User: What chemical problem does a binder face where a helix lies beside a strand?

Reply: It must cover hydrophobic side chains while satisfying nearby charges and backbone hydrogen-bonding groups. Here a nanobody meets such a site on an ATP-binding protein from Actinomycetes, possibly a single domain of it. None of these binders has been made or assayed; all structures and binding effects are predictions.

User: The target sequence is: MEVKIGVTDSSRELVISSAQTPDEVEKLVTTALSQGSDQPGLLSLTDEKGRRFLVQTAKIAYVEIGIADSRRVGFGIGSDAATGAS

The starting nanobody is: QVQLVESGGGSVQAGGSLRLSCAASGVTSSILNMGWFRQAPGKQREFVAAINIRDDGTYYADSVKGRFTITRDNAKNTMYLQMDSLKPEDTAVYYCNAFVLSYSRKFKPYWGQGTQVTVSS

Modelled complex:
Amino acid sequence: MEVKIGVTDSSRELVISSAQTPDEVEKLVTTALSQGSDQPGLLSLTDEKGRRFLVQTAKIAYVEIGIADSRRVGFGIGSDAATGAS
Amino acid sequence: QVQLVESGGGSVQAGGSLRLSCAASGVTSSILNMGWFRQAPGKQREFVAAINIRDDGTYYADSVKGRFTITRDNAKNTMYLQMDSLKPEDTAVYYCNAFVLSYSRKFKPYWGQGTQVTVSS
């Protein structure tokens, strides 16, 4: 599923294909926003190919997390009964 | 529109206590995370404490651990920071922060205007 991150100092949107569930990614984001010990202020996400993306939490304008509907695990783009592919 | 309003700041002597409140209004969806940051004059804003709304996990900066306690009242969309054993180093403007879900599955940060805490020796 995709994670999209808007960065306040850039017109560029980061798009990361995560192998983690939406809930796992949400925990990573909230933990990074809350972390006060090791390298505070960095969100680290790893994509499906093992590449790491680092974002300063102070520069996050938004985070958009895709949700997989496990009841309808067909990858028919545009055929998802919930909200459609995106 | 989402607004965060801090209250409870003031002046106390070292060793004293204060309780800050952050009330969220205009929230039509879910709050994911709420927290406190502080900024002393001439310094960068620093993390103080946060609470993950989903699992109630709490996080603290090392400098306040054991002295500050973050809690929330889910029914009122209000977060509290109990500050005990205050030190002059805790003097700062305290800002509350929340990440709120928008309708397009986007989580956006919101900040309050700040409340002054002054700890004198």

How do they meet?

Reply: CDR1 and CDR2 face the target helix carrying Glu26, Thr30 and Ser34, while CDR3 pairs with the target's strand at Val63 and Ile65. Numbering runs sequentially along each chain. All mutations are in the binder, and each variant is compared with the working design, which changes only when a variant improves on it.

User: How do Arg105→Pro and Lys106→Ser alter predicted recognition?

Reply: It worsens, and no reliable pose emerges. In CDR3, Arg105 makes a backbone hydrogen bond with target Ile65, and Lys106 lies against target Tyr62 and Glu64. Proline lacks a backbone NH, which may disrupt strand pairing, though serine could contribute too.

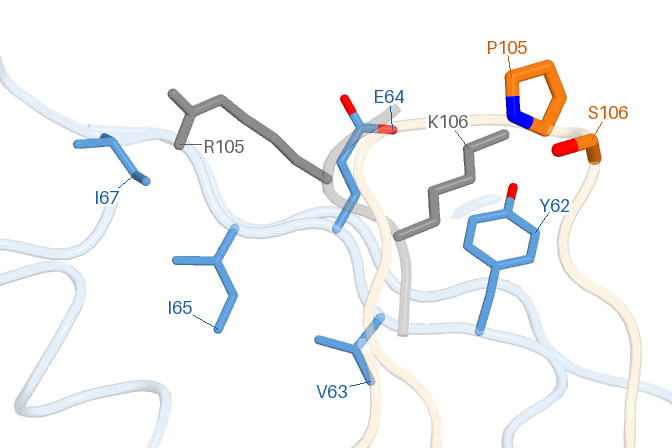
Arg105→Pro and Lys106→Ser are overlaid on the earlier pose near target Tyr62 to Ile65, with old side chains gray, new ones orange and target residues blue. Each close-up shows one of several predicted models, with close polar atoms joined by dashes; a bond that most other predictions lack is treated as absent in the text.

User: In the model, do Thr28→Ile and Asn52→Asp tighten or loosen the complex?

Reply: They tighten it, and both enter the working design. Position 28 in CDR1 makes no lasting contact either way. In CDR2, Asp52 packs against target Ser34, whereas asparagine only grazed target Thr30. The pose shifts, letting binder Asn33 hydrogen-bond to the target's Leu33 backbone, so the benefit may be indirect.

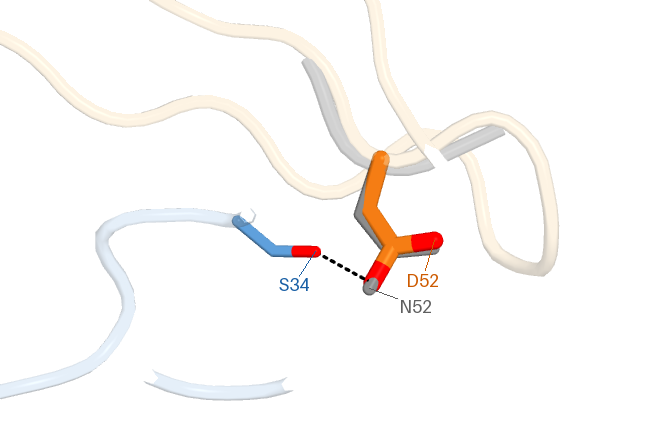
Asn52→Asp is shown beside target Ser34, with the old binder overlaid on the new pose.

User: Are Asn33→Glu and Asp52→Glu predicted to gain affinity?

Reply: No, predicted affinity falls sharply, with no dependable pose. Both original residues sit against target Ser34. Two longer, negatively charged side chains may crowd this spot and repel each other.

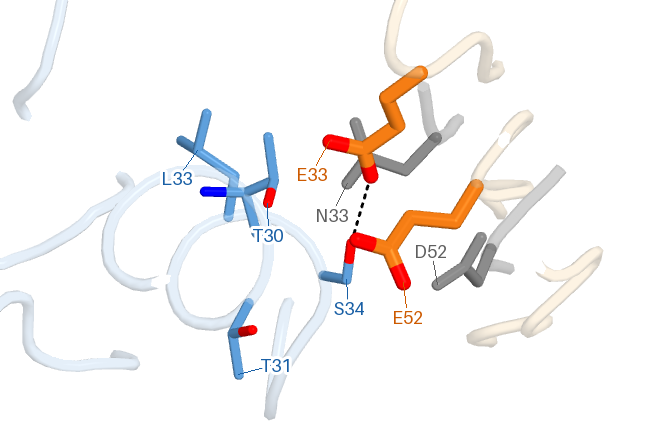
Asn33→Glu and Asp52→Glu are shown near target Thr30, Leu33 and Ser34.

User: Does the Leu32→Gly, Asn33→Thr variant retain less predicted affinity?

Reply: Yes, it retains less. Glycine gives up leucine's contact with target Thr30, and threonine loses the hydrogen bond to the target's Leu33 backbone. These shorter CDR1 residues probably reach the helix poorly.

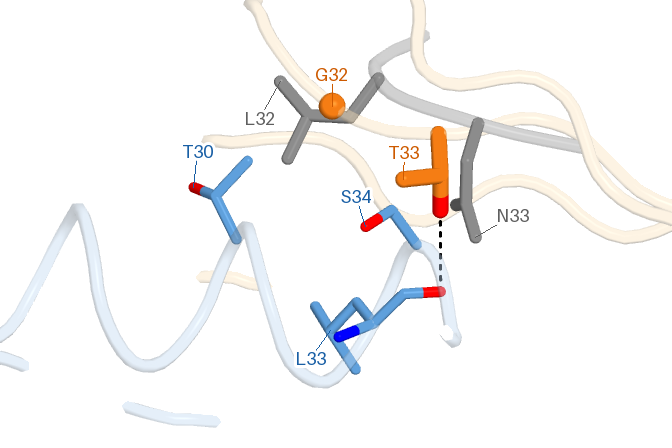
Leu32→Gly and Asn33→Thr are shown near target Thr30, Leu33 and Ser34.

User: What do Tyr59→Trp and Leu101→Asn do to modelled recognition?

Reply: It becomes far worse, and the pose is uncertain. Tyr59 in CDR2 rests on target Gln35, and Leu101 in CDR3 on target Glu26. Either tryptophan's bulk or the loss of leucine's nonpolar surface could be responsible.

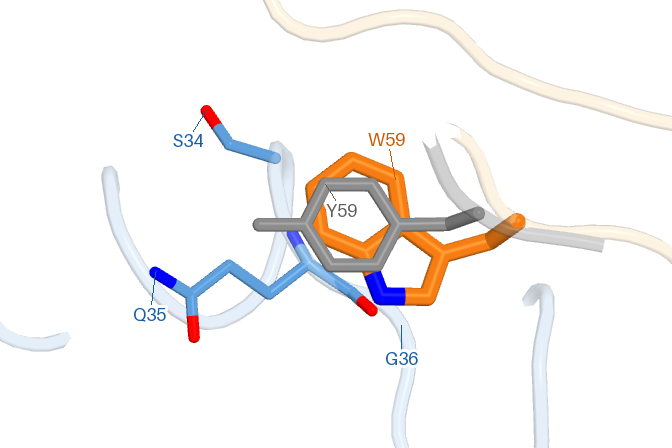
Tyr59→Trp is shown near target Ser34, Gln35 and Gly36.

User: Is the modelled complex tighter or looser with Leu32→Val and Tyr103→Glu?

Reply: Tighter, so both are carried forward. Valine keeps leucine's contact with target Thr30, and position 103 in CDR3 has no stable contact before or after. The contacts do not explain this gain.

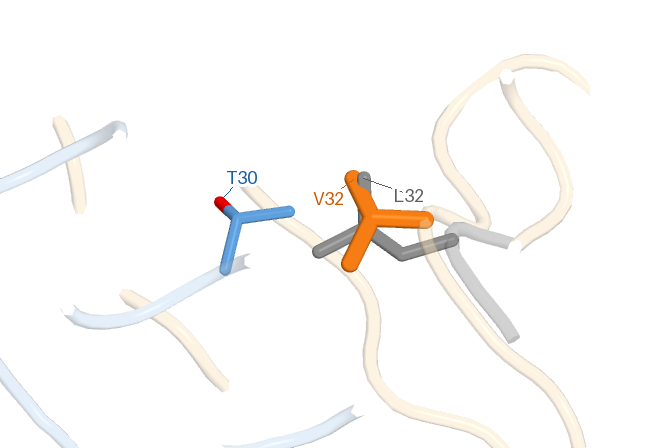
Leu32→Val is shown beside target Thr30.

User: Do Asp52→Arg and Phe107→Trp raise predicted affinity?

Reply: No, they reduce it. Phe107 in CDR3 sits between the target's helix and strand, touching Glu26, Val29, Thr30, Leu33, Val63 and Ile65. Tryptophan keeps most of this and hydrogen-bonds to Thr30, while Arg52 only brushes target Thr31 and Ser34. The cost may therefore lie with arginine, but neither mutation is isolated.

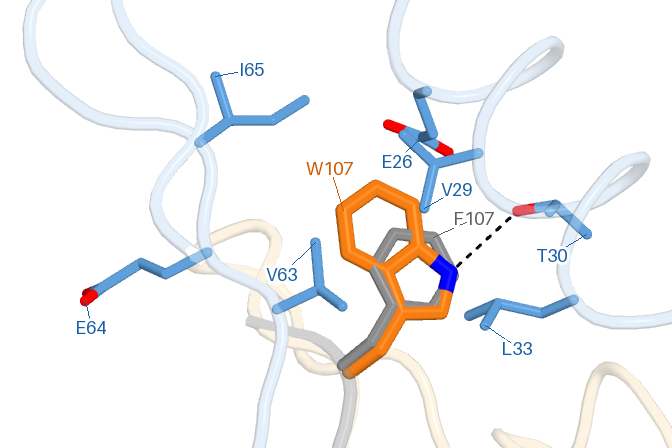
Phe107→Trp is shown among target Glu26, Val29, Thr30, Leu33, Val63 and Ile65.

User: Is less affinity predicted with Ala50→Phe and Phe107→Leu?

Reply: Yes, much less. Phe50 in CDR2 gains packing against target Ser34, but Leu107 keeps only target Val63, and binder Phe99 loses target Ile60. Leucine seems too small to bridge helix and strand, although the new ring at 50 may also interfere.

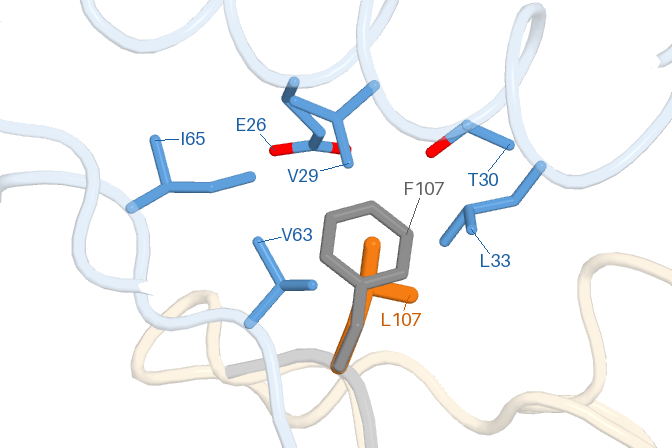
Phe107→Leu is shown among target Glu26, Val29, Thr30, Leu33, Val63 and Ile65.

User: How does predicted recognition respond to Asp52→Leu and Tyr59→Asn?

Reply: It improves, and both join the working design. Leu52 reaches target Thr30 as well as Ser34. Asn59 gives up tyrosine's Ser34 contact and Gln35 hydrogen bond, but rests against target Gln35 and Pro40. Binder Ala50 now packs against Ser34, suggesting that CDR2 sits more snugly.

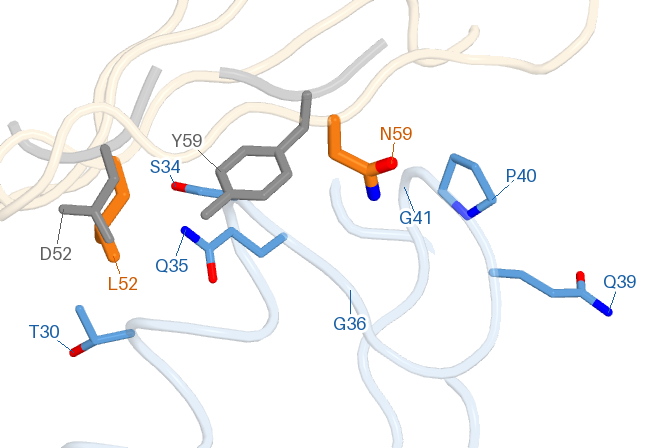
Asp52→Leu and Tyr59→Asn are shown near target Thr30, Ser34, Gln35 and Pro40.

User: Do Asn33→Leu and Phe107→Ile tighten or loosen the modelled complex?

Reply: They loosen it greatly, and the pose shifts. Leucine's side chain cannot replace asparagine's hydrogen bonds to target Ser34 and the Leu33 backbone. Ile107 keeps its backbone bond with target Val63 but packs only against target Val29, again suggesting an underfilled space.

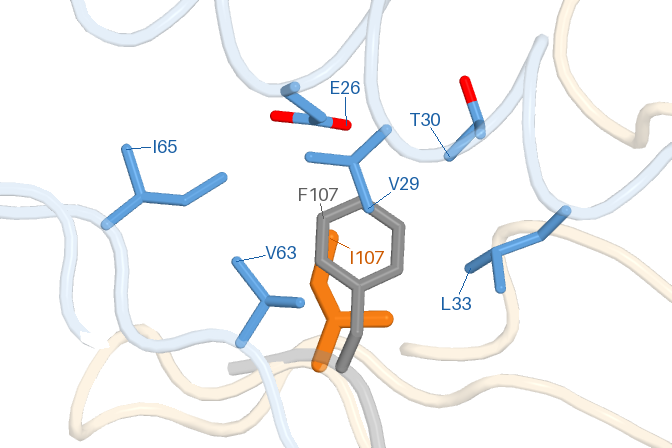
Phe107→Ile is shown among target Glu26, Val29, Thr30, Leu33, Val63 and Ile65.

User: Are Leu52→Asp and Asp55→Thr expected to gain affinity?

Reply: Yes, predicted affinity improves, and both are kept. Yet these CDR2 residues touch less: Asp52 just skims target Thr30 and Ser34, and Thr55 loses a faint contact with target Gln35. Binder Asn33 gains packing against target Leu33, but the cause is unclear. Leucine at 52 is apparently dispensable.

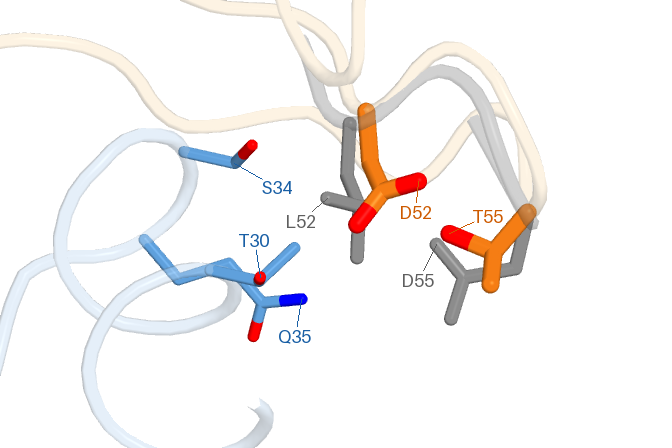
Leu52→Asp and Asp55→Thr are shown near target Thr30, Ser34 and Gln35.

User: Does the Ala50→Ser, Arg105→His variant hold less predicted affinity?

Reply: Yes, far less. Arg105 now forms salt bridges with target Asp23 and Glu26. Histidine, shorter and mostly neutral, replaces them with a hydrogen bond to Glu26. Ser50 adds a bond to the target's Ser34 backbone, which apparently cannot compensate.

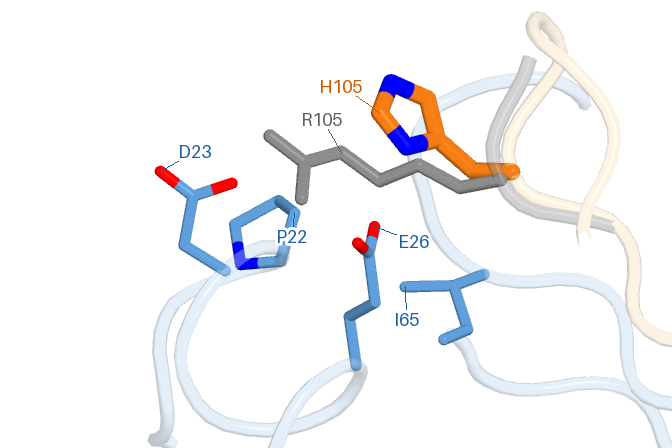
Arg105→His is shown near target Pro22, Asp23, Glu26 and Ile65.

User: How do Val32→Ile and Phe107→Met alter recognition in the model?

Reply: It worsens markedly. Ile32 makes fuller contact with target Thr30, but Met107 loses packing against target Thr30, Leu33 and Val63. A flexible chain probably substitutes poorly for a broad ring.

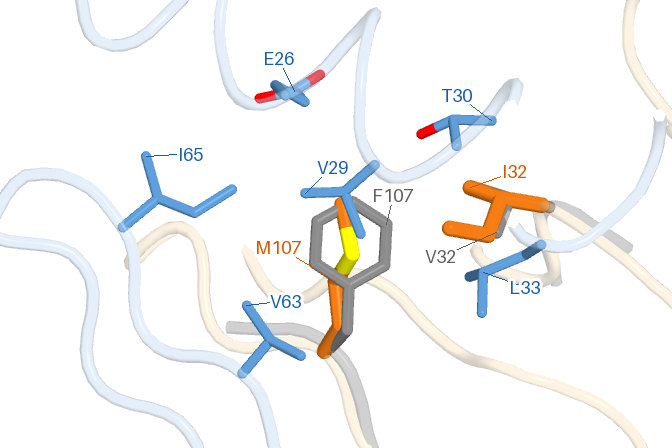
Val32→Ile and Phe107→Met are shown near target Val29, Thr30, Leu33 and Val63.

User: With Gly57→Leu and Lys106→Ile, does the computed complex tighten or loosen?

Reply: It tightens, and both are carried forward. In CDR2, Leu57's backbone hydrogen-bonds to target Gln35, where glycine had no lasting contact. Ile106 keeps target Glu64 but not Tyr62, and binder Arg105 gains a bond to the target's Pro22 backbone. Isoleucine favors strand geometry and may steady this stretch.

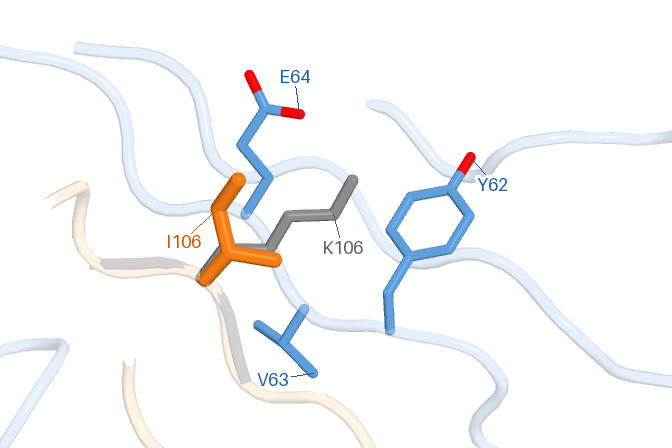
Lys106→Ile is shown beside target Tyr62, Val63 and Glu64.

User: Do Leu57→Met and Ile106→Trp bring a predicted affinity gain?

Reply: No, they lower it. Met57 touches target Gln35 without the backbone bond. Trp106 regains target Tyr62, but binder Arg105 loses its bond to target Pro22. The added packing seems not to repay the lost hydrogen bonds.

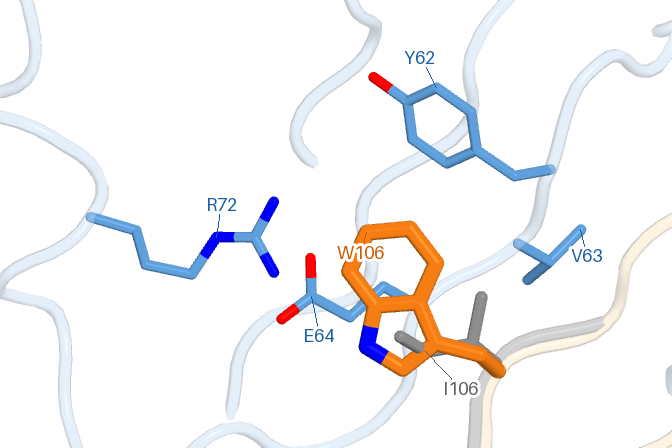
Ile106→Trp is shown near target Tyr62, Glu64 and Arg72.

User: Would Arg105→Met and Pro109→Val leave less predicted affinity?

Reply: Yes, much less, with no trustworthy pose. Methionine cannot form arginine's salt bridges with target Asp23 and Glu26. Replacing Pro109, which rests on target Ala61, may also make CDR3 more flexible.

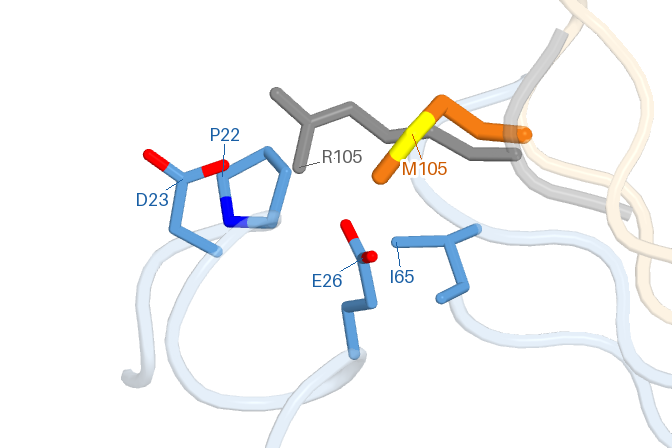
Arg105→Met is shown near target Pro22, Asp23, Glu26 and Ile65.

User: How is predicted recognition affected by Asn59→Tyr and Phe99→Trp?

Reply: It deteriorates sharply. Tyr59 spreads over target Ser34 to Gly36 but loses asparagine's bond to the Gln35 backbone. Trp99 in CDR3 touches target Leu33 and Ile60, as phenylalanine does. Binder framework residues Phe37 and Phe47 lose target Thr57 and Pro40, respectively, so the added bulk may disturb the fit.

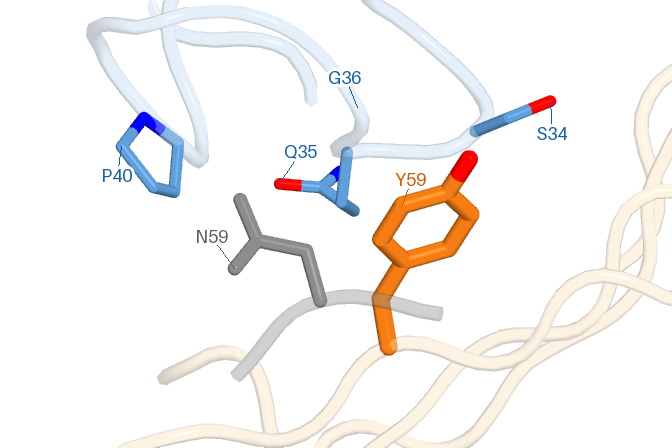
Asn59→Tyr is shown near target Ser34, Gln35, Gly36 and Pro40.

User: In the model, do Leu57→Phe and Asn59→Pro tighten or loosen the complex?

Reply: They loosen it substantially. Phe57 lies against target Gln35 and Pro59 against target Pro40, but both hydrogen bonds to Gln35 disappear. Nonpolar contact seems a poor replacement here.

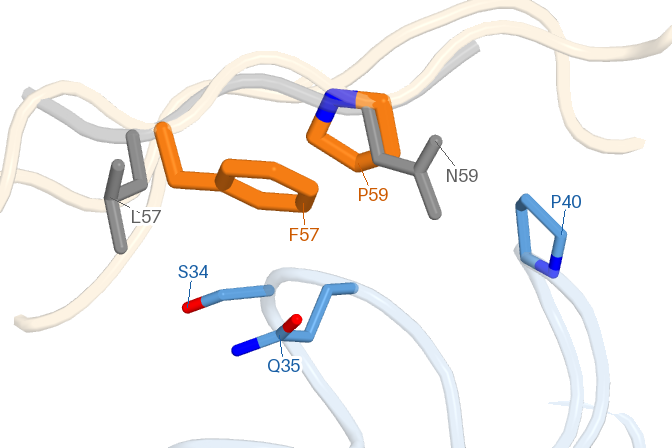
Leu57→Phe and Asn59→Pro are shown near target Ser34, Gln35 and Pro40.

User: Which design comes out best overall?

Reply: The working design carrying Thr28→Ile, Leu32→Val, Asn52→Asp, Asp55→Thr, Gly57→Leu, Tyr59→Asn, Tyr103→Glu and Lys106→Ile. It is predicted to bind far better than the start, with a confidently modelled interface.

Its sequence is: QVQLVESGGGSVQAGGSLRLSCAASGVISSIVNMGWFRQAPGKQREFVAAIDIRTDLTNYADSVKGRFTITRDNAKNTMYLQMDSLKPEDTAVYYCNAFVLSESRIFKPYWGQGTQVTVSS

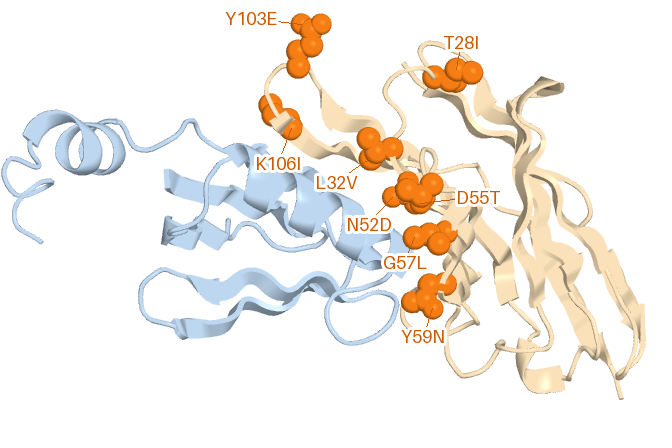
The whole final complex is shown with the target pale blue, the binder pale orange and side chains differing from the start as orange spheres.

User: What does this target want from a binder?

Reply: Mutations came in pairs, so individual roles are inferred. The predictions favor a CDR3 that pairs with the target's strand at Val63 and Ile65, placing an aromatic ring, Phe107, between strand and helix and a long positive side chain, Arg105, beside target Asp23 and Glu26. Binder Phe99 covers target Leu33 and Ile60, with framework Phe37 and Phe47 adding hydrophobic support.

Around target Leu33 to Gln35, they favor compact binder residues, Asn33, Ala50, Asp52 and Asn59, with hydrogen bonds to Gln35 from Asn59 and the Leu57 backbone. They disfavor nonaromatic residues at 107, losing the charge at 105, glutamates together at 33 and 52, and trading the Gln35 hydrogen bonds for extra packing.